# Fitting a minibinder to a DprA winged helix domain

How do you hold on to a surface where greasy side chains sit right beside charged and polar ones? A binder must cover the former while leaving the latter with water or a suitable partner. That is the problem at this site on a DprA winged helix domain-containing protein from Gemmatimonadetes. All the structures and binding changes we will discuss come from computer prediction, with no laboratory measurement.

Here is the target: MRPAVAHTTLFSYLVTRPTGRTVRATVERQIADADRTVLAVLDLRHVPVIDFSCADEIVAKLVLLASDASTRRSFILFRGIAEHHFGPIDSVLRHRGLAAAAESTEGEPLLMGALDPGATEVWREVWSLGRTGASPLADRLELPLDRVRGLLDDLVARALVIRDGERYVSLRHALLDAGPPSPAPPDRPDP

And here is our starting binder: SKEKDFYLEEHIKFQISVTRMQEDILEKLKTAGGKTREELEKKYKKFTENKKASVINYLELIK

In silico complex, binder last:
Amino acid sequence: MRPAVAHTTLFSYLVTRPTGRTVRATVERQIADADRTVLAVLDLRHVPVIDFSCADEIVAKLVLLASDASTRRSFILFRGIAEHHFGPIDSVLRHRGLAAAAESTEGEPLLMGALDPGATEVWREVWSLGRTGASPLADRLELPLDRVRGLLDDLVARALVIRDGERYVSLRHALLDAGPPSPAPPDRPDP
Amino acid sequence: SKEKDFYLEEHIKFQISVTRMQEDILEKLKTAGGKTREELEKKYKKFTENKKASVINYLELIK
Repeated sequence: MRPAVAHTTLFSYLVTRPTGRTVRATVERQIADADRTVLAVLDLRHVPVIDFSCADEIVAKLVLLASDASTRRSFILFRGIAEHHFGPIDSVLRHRGLAAAAESTEGEPLLMGALDPGATEVWREVWSLGRTGASPLADRLELPLDRVRGLLDDLVARALVIRDGERYVSLRHALLDAGPPSPAPPDRPDP
Repeated sequence: SKEKDFYLEEHIKFQISVTRMQEDILEKLKTAGGKTREELEKKYKKFTENKKASVINYLELIK
């Protein structure tokens, strides 16, 4: 599978639910307008602050949309996550039992929210390898193949990993492999 | 309730986090001039505005 890539760089003070709804609507429109599955990349490097209401309206609700396996219209990858972004986002995701894939401001893999420790270990290894099959992954982790397949199925259901035939691809690797991104309107800073 | 406790805790954490960022700005303002000073003053005001907006948002959530 080769999703279209849509980049959104956010610049505003992300506080309150109305602000969050507006940002989310923009991203949802990009996903809806695409002619195939979208890997939406949301960059928070320039966001000075985000409160829990905005984190819920933007991050939690986009993650819920992406995890709807019946439609599979999107995968979401967050970037530019600093400590002051992580706290509110992690809290709302955990409150809802959700998890999201991200990169820190330094480009390190970052899992936000609630995920079973076994699934977290698998997610991190898929991120490290970029692309892998279940059997080589089970060998590397020294876990039973059936257990690794179950954990991979959970990650795929949550849209944290992309299934490509018999292989599993991290969101970062899918971003690197994607063709030219779909045009996304530039985001502008709020004053 | 547990939901209201969550909202309160998250609200307090946000207020503290932004206030600490404002304290960092005040420290930088001790030596800033010109355009840099204007940008820092604007950012401080934006943080104040957003702390107020967050309070109003919180109060509406707990009604």

The binder has 63 residues and meets the target with two helices. Each step makes one or more swaps in the running best, which is at first the starting design.

## E3Y+E10D+F14M

We begin on helix 1. The binder's E3 hydrogen-bonds to target H95, while E10 rests on target F52 and hydrogen-bonds to S91. Binder F14 covers the target's V15, V49, I50 and D51.

This variant comes out far behind in the prediction, with no reliable placement on the target. With three swaps at once, we cannot assign the blame.

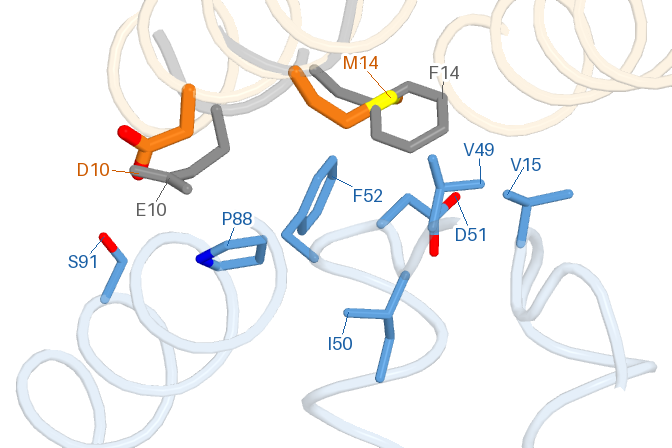
F14M and E10D, overlaid on the earlier pose near target V49, D51, F52 and S91, with old side chains gray, new ones orange and target residues blue. In every panel, a dashed line is a polar contact in that particular model; the discussion ignores those that don't recur across predictions.

## E3R+F6K+E10R

Now positive charges replace those two glutamates and binder F6, which lies against target S91, V92 and H95.

The prediction puts this far behind, and the binding mode is uncertain. Reversing two charges while removing a ring may be too much for this patch.

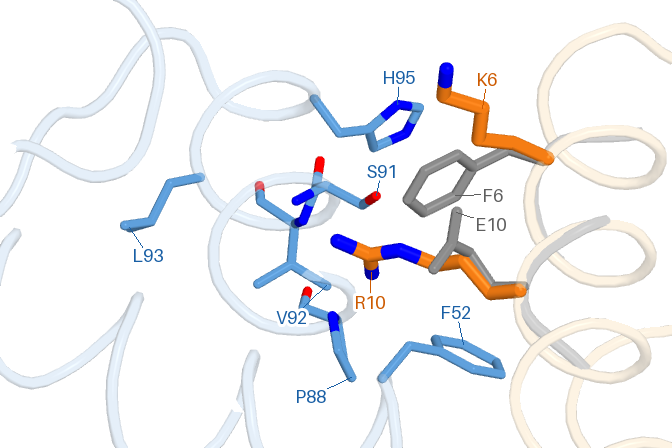
F6K and E10R, overlaid on the earlier pose near target F52, S91, V92 and H95.

## F6W

Suppose that ring, beside target S91, V92 and H95, grows into tryptophan.

The result is about level. W6 keeps V92 and H95 and trades S91 for F52, while binder K13 loses its hydrogen bond to S91. Gains and losses plausibly cancel, and F6 stays.

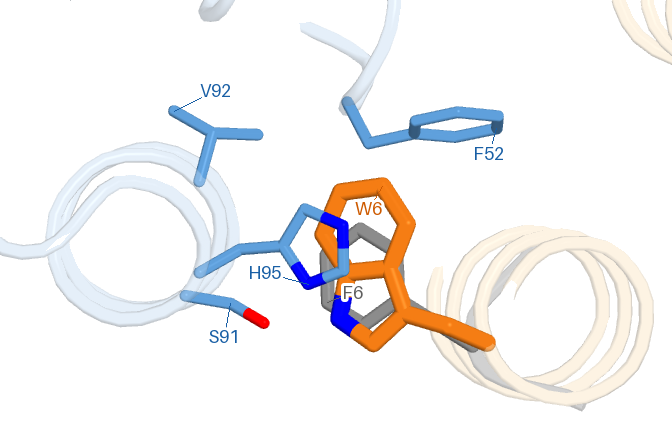
F6W with target F52, S91, V92 and H95.

## F14M

Here methionine alone replaces the binder ring covering target V15, V49, I50 and D51.

It comes out behind in the prediction. M14 retains only D51, and binder K13's bond to target S91 disappears. A slender chain apparently cannot span this hydrophobic patch as a ring does.

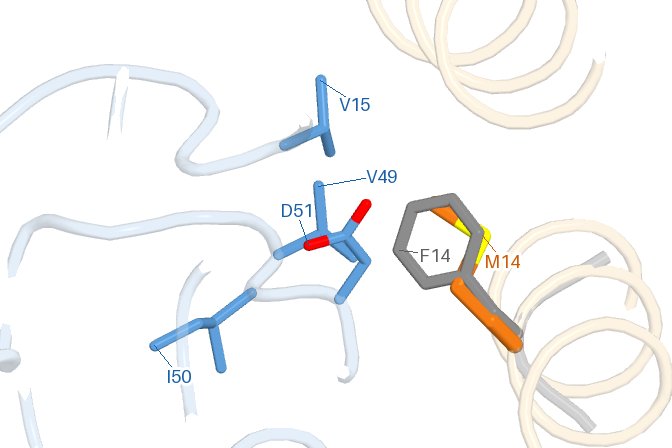
F14M with target V15, V49, I50 and D51.

## M21F

We make the opposite exchange at binder M21, which touches target V49 and H84.

The prediction is essentially unchanged. F21 meets the same partners, suggesting that either hydrophobic side chain will serve. The running best keeps M21.

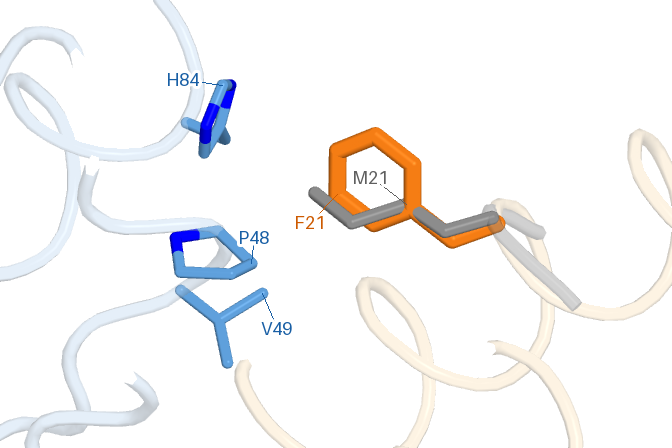
M21F with target P48, V49 and H84.

## E3Y+F6N+A53S

These swaps alter binder E3 and F6, both in contact with target H95, and binder A53 on helix 2, which grazes target V15 and T16.

The trio falls far behind, without a dependable pose. Losing the ring at position 6 is one possible cause.

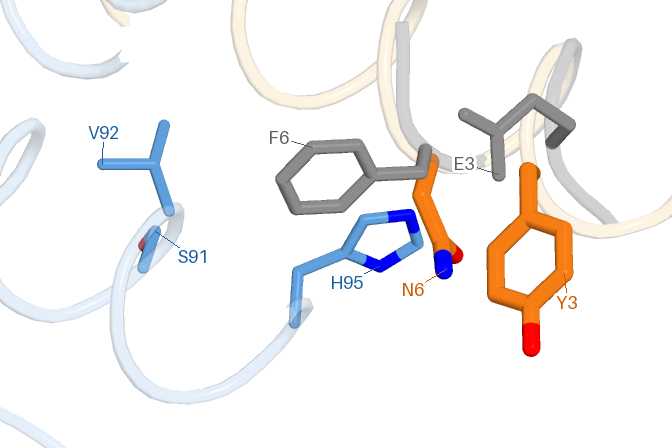
F6N and E3Y, overlaid on the earlier pose near target S91, V92 and H95.

## F6M+E10P+F14V

This step replaces binder F6 by target V92, E10 by target F52 and S91, and F14 by target V49.

It comes out far behind in the prediction, and no convincing complex emerges. Two rings are gone and proline tends to disrupt helices, so several causes are plausible.

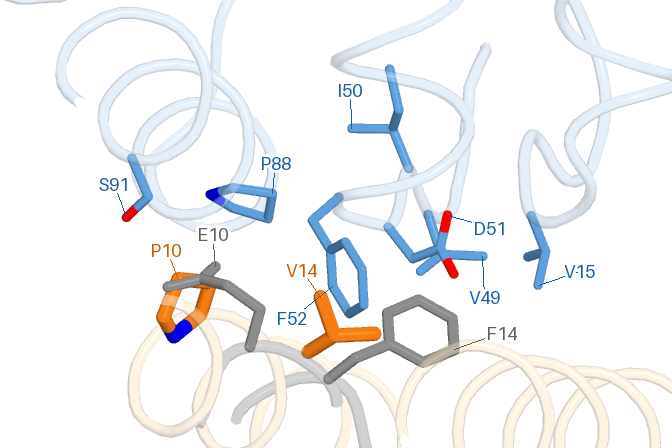
F14V and E10P with target V15, V49, I50, D51, F52 and S91.

## E3A+F14Y+K46R

Binder E3 bonds to target H95, F14 covers the patch around target V49, and K46 leans on target Y13.

Changing all three leaves the design far behind, its position unresolved. Tyrosine's hydroxyl might sit poorly among hydrophobic neighbors, but that swap is not tested separately.

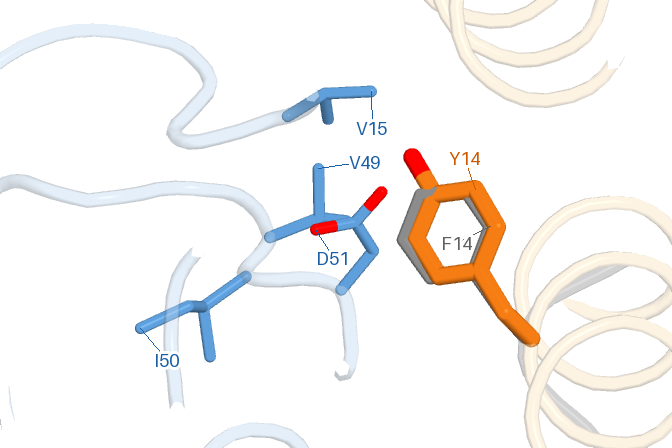
F14Y with target V15, V49, I50 and D51.

## Y7D+K13V+M21I

Here binder Y7 rests against target F52, K13 hydrogen-bonds to target S91, and M21 meets target V49 and H84.

Far behind is the predicted result, with no trustworthy pose. Perhaps the lost aromatic contact and hydrogen bond add up, though we cannot separate the effects.

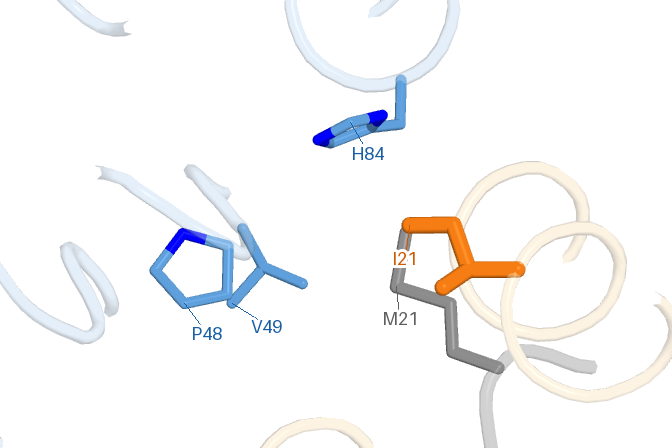
M21I with target P48, V49 and H84.

## F14K

Next, lysine takes the place of the binder ring over target V15, V49, I50 and D51.

This single swap comes out far behind in the prediction, which no longer settles on a pose. Lysine could in principle pair with D51, but the hydrophobic neighbors probably make a charge costly here.

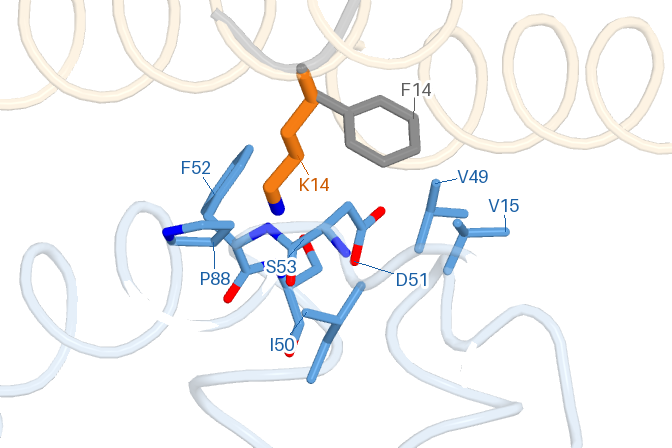
F14K, overlaid on the earlier pose near target V15, V49, I50 and D51.

## E10D+K46Y+A53V

Binder E10 contacts target F52 and S91, K46 contacts target Y13, and A53 brushes target V15 and T16.

The variant lands far behind and cannot be placed with confidence. Aspartate may fall short of S91, or either bulkier replacement may crowd its neighbors.

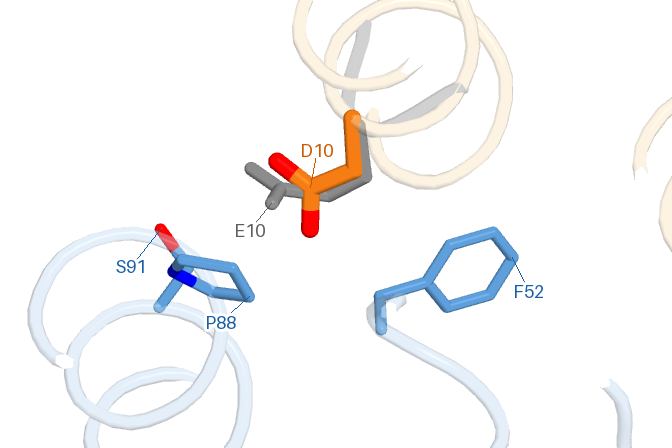
E10D, overlaid on the earlier pose near target F52, P88 and S91.

## A53H

What about histidine alone at binder position 53, where alanine just skims target V15 and T16?

It comes out far behind in the prediction. H53 still makes only glancing contact, while binder F14 loses target V15 and binder N57 loses its bond to the backbone of target R17. The added bulk seems to nudge neighboring contacts apart.

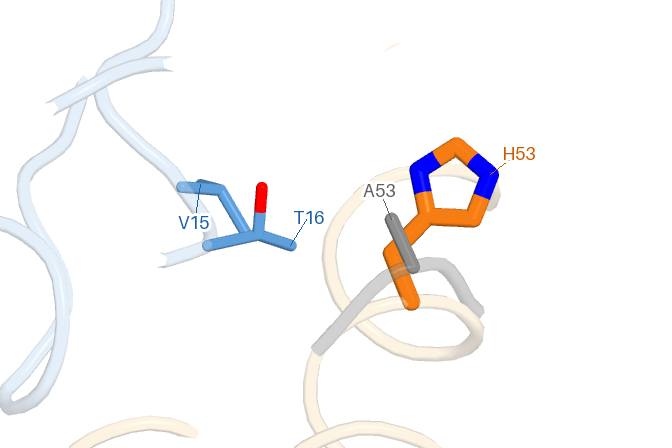
A53H with target V15 and T16.

## N57E

Binder N57 sits against target T16 and hydrogen-bonds to target S53 and the backbone of R17. We swap its amide for an acid.

The design comes out ahead in the prediction, and E57 enters the running best. It keeps those contacts, despite bringing a like charge near target D51. A carboxylate may accept hydrogen bonds more strongly, and R17's positive charge may offset the repulsion.

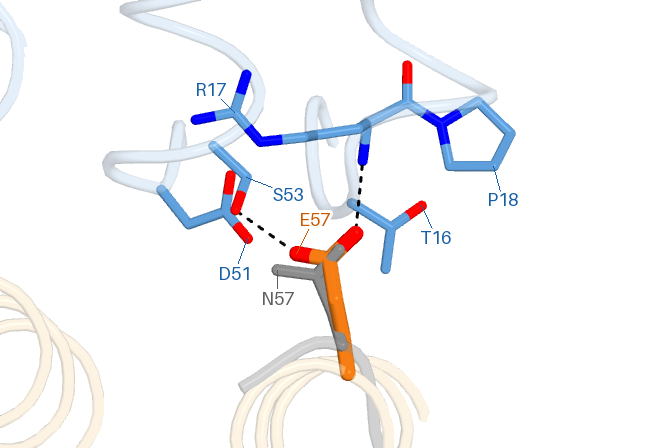
N57E with target T16, R17, D51 and S53.

## E57K

Now we reverse the charge on that glutamate, which bonds to target R17 and S53 and lies near T16 and D51.

Lysine finishes far behind. It touches only T16, with both hydrogen bonds gone. Since lysine's side chain cannot accept hydrogen bonds, this suggests that an acceptor matters more than complementing D51.

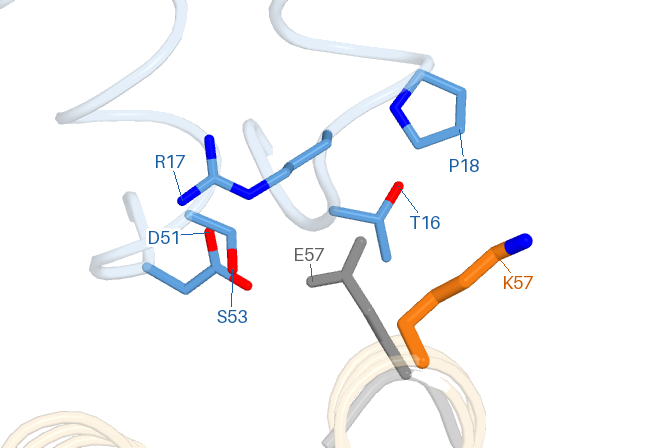
E57K with target T16, R17, D51 and S53.

## S17L+M21F+E57D

Binder S17 scarcely reaches target H84, M21 touches target V49 and H84, and E57 bonds to target S53 and the R17 backbone.

Together, these swaps come out ahead in the prediction, and all are carried forward. L17 now sits against H84, while F21 and D57 keep their predecessors' partners. Binder L61 gains target R17, and binder F47 loses target P48. Fuller coverage of H84 is a plausible reason, especially as M21F alone was level earlier, but no single swap can take the credit.

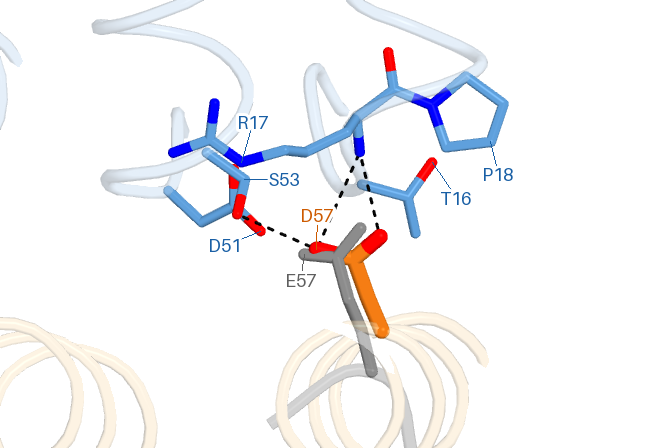
E57D with target T16, R17, D51 and S53.

## N50P

Binder N50 lies against target Y13 and V15, and we make it proline.

The prediction drops far behind the running best and offers no reliable pose. Proline lacks a backbone hydrogen-bond donor, so it may distort helix 2.

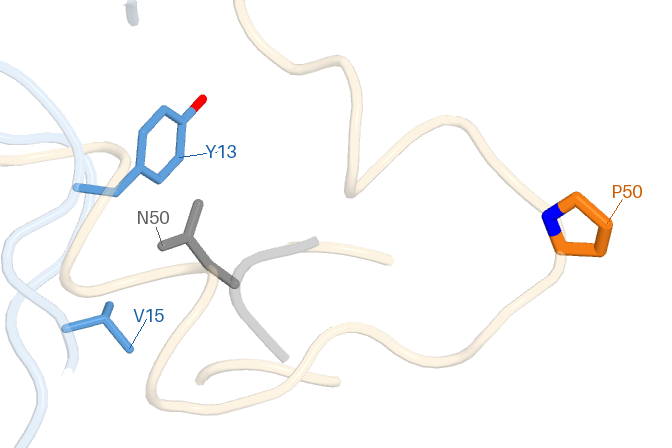
N50P, overlaid on the earlier pose near target Y13 and V15.

## S54Y

Tyrosine replaces binder S54, which lightly touches target V15 and D51.

This comes out far behind in the prediction. Y54 does press against V15, D51 and F52, but binder F14 loses target I50 and binder L61 loses target R17. The ring probably makes room for itself at its neighbors' expense.

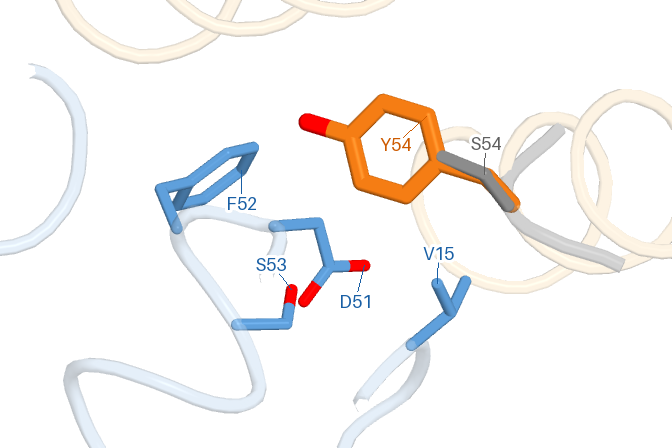
S54Y with target V15, D51, F52 and S53.

## F6L

Leucine takes over from binder F6, the ring against target S91, V92 and H95.

The variant ends up far behind, with its placement in doubt. Since tryptophan was tolerated, this spot seems to need a broad aromatic face, beyond hydrophobicity alone.

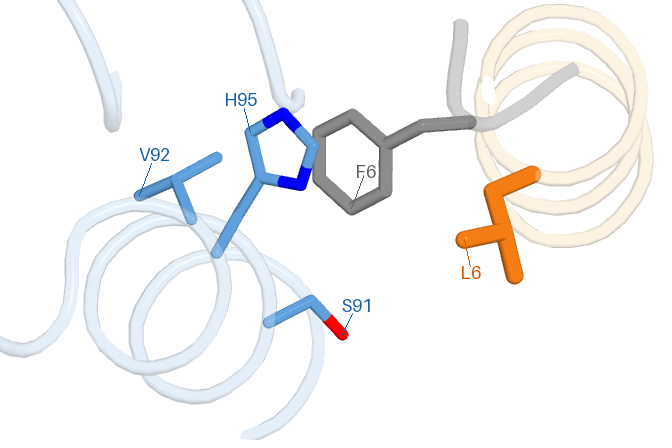
F6L, overlaid on the earlier pose near target S91, V92 and H95.

## What this target wants

The best design differs from the start by S17L+M21F+N57D. It comes out far ahead of the start in the prediction, with a confidently modelled interface.

Its sequence is: SKEKDFYLEEHIKFQILVTRFQEDILEKLKTAGGKTREELEKKYKKFTENKKASVIDYLELIK

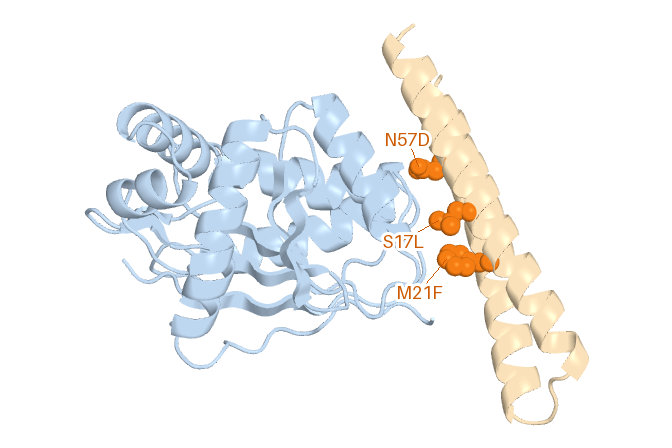
The final complex, with the target pale blue, the binder pale orange and the side chains changed from the start as orange spheres.

On helix 1, the predictions favor an aromatic ring at binder position 6, against target V92 and H95, and phenylalanine at 14, over target V15, V49 and I50. They also favor hydrophobic cover for target H84 from positions 17 and 21, though leucine at 17 appears only in combination. Binder E3, Y7, E10 and K13 contact target H95, F52 and S91, but their individual importance is untested.

On helix 2, the predictions favor an acid at position 57, accepting hydrogen bonds from target S53 and the R17 backbone. Binder K46, F47 and N50 gather around target Y13, and L61 meets target R17 and F52. The changes predicted to hurt are bulky side chains at 53 or 54, proline at 50, lysine at 14 or 57, and the loss of the ring at 6 or 14.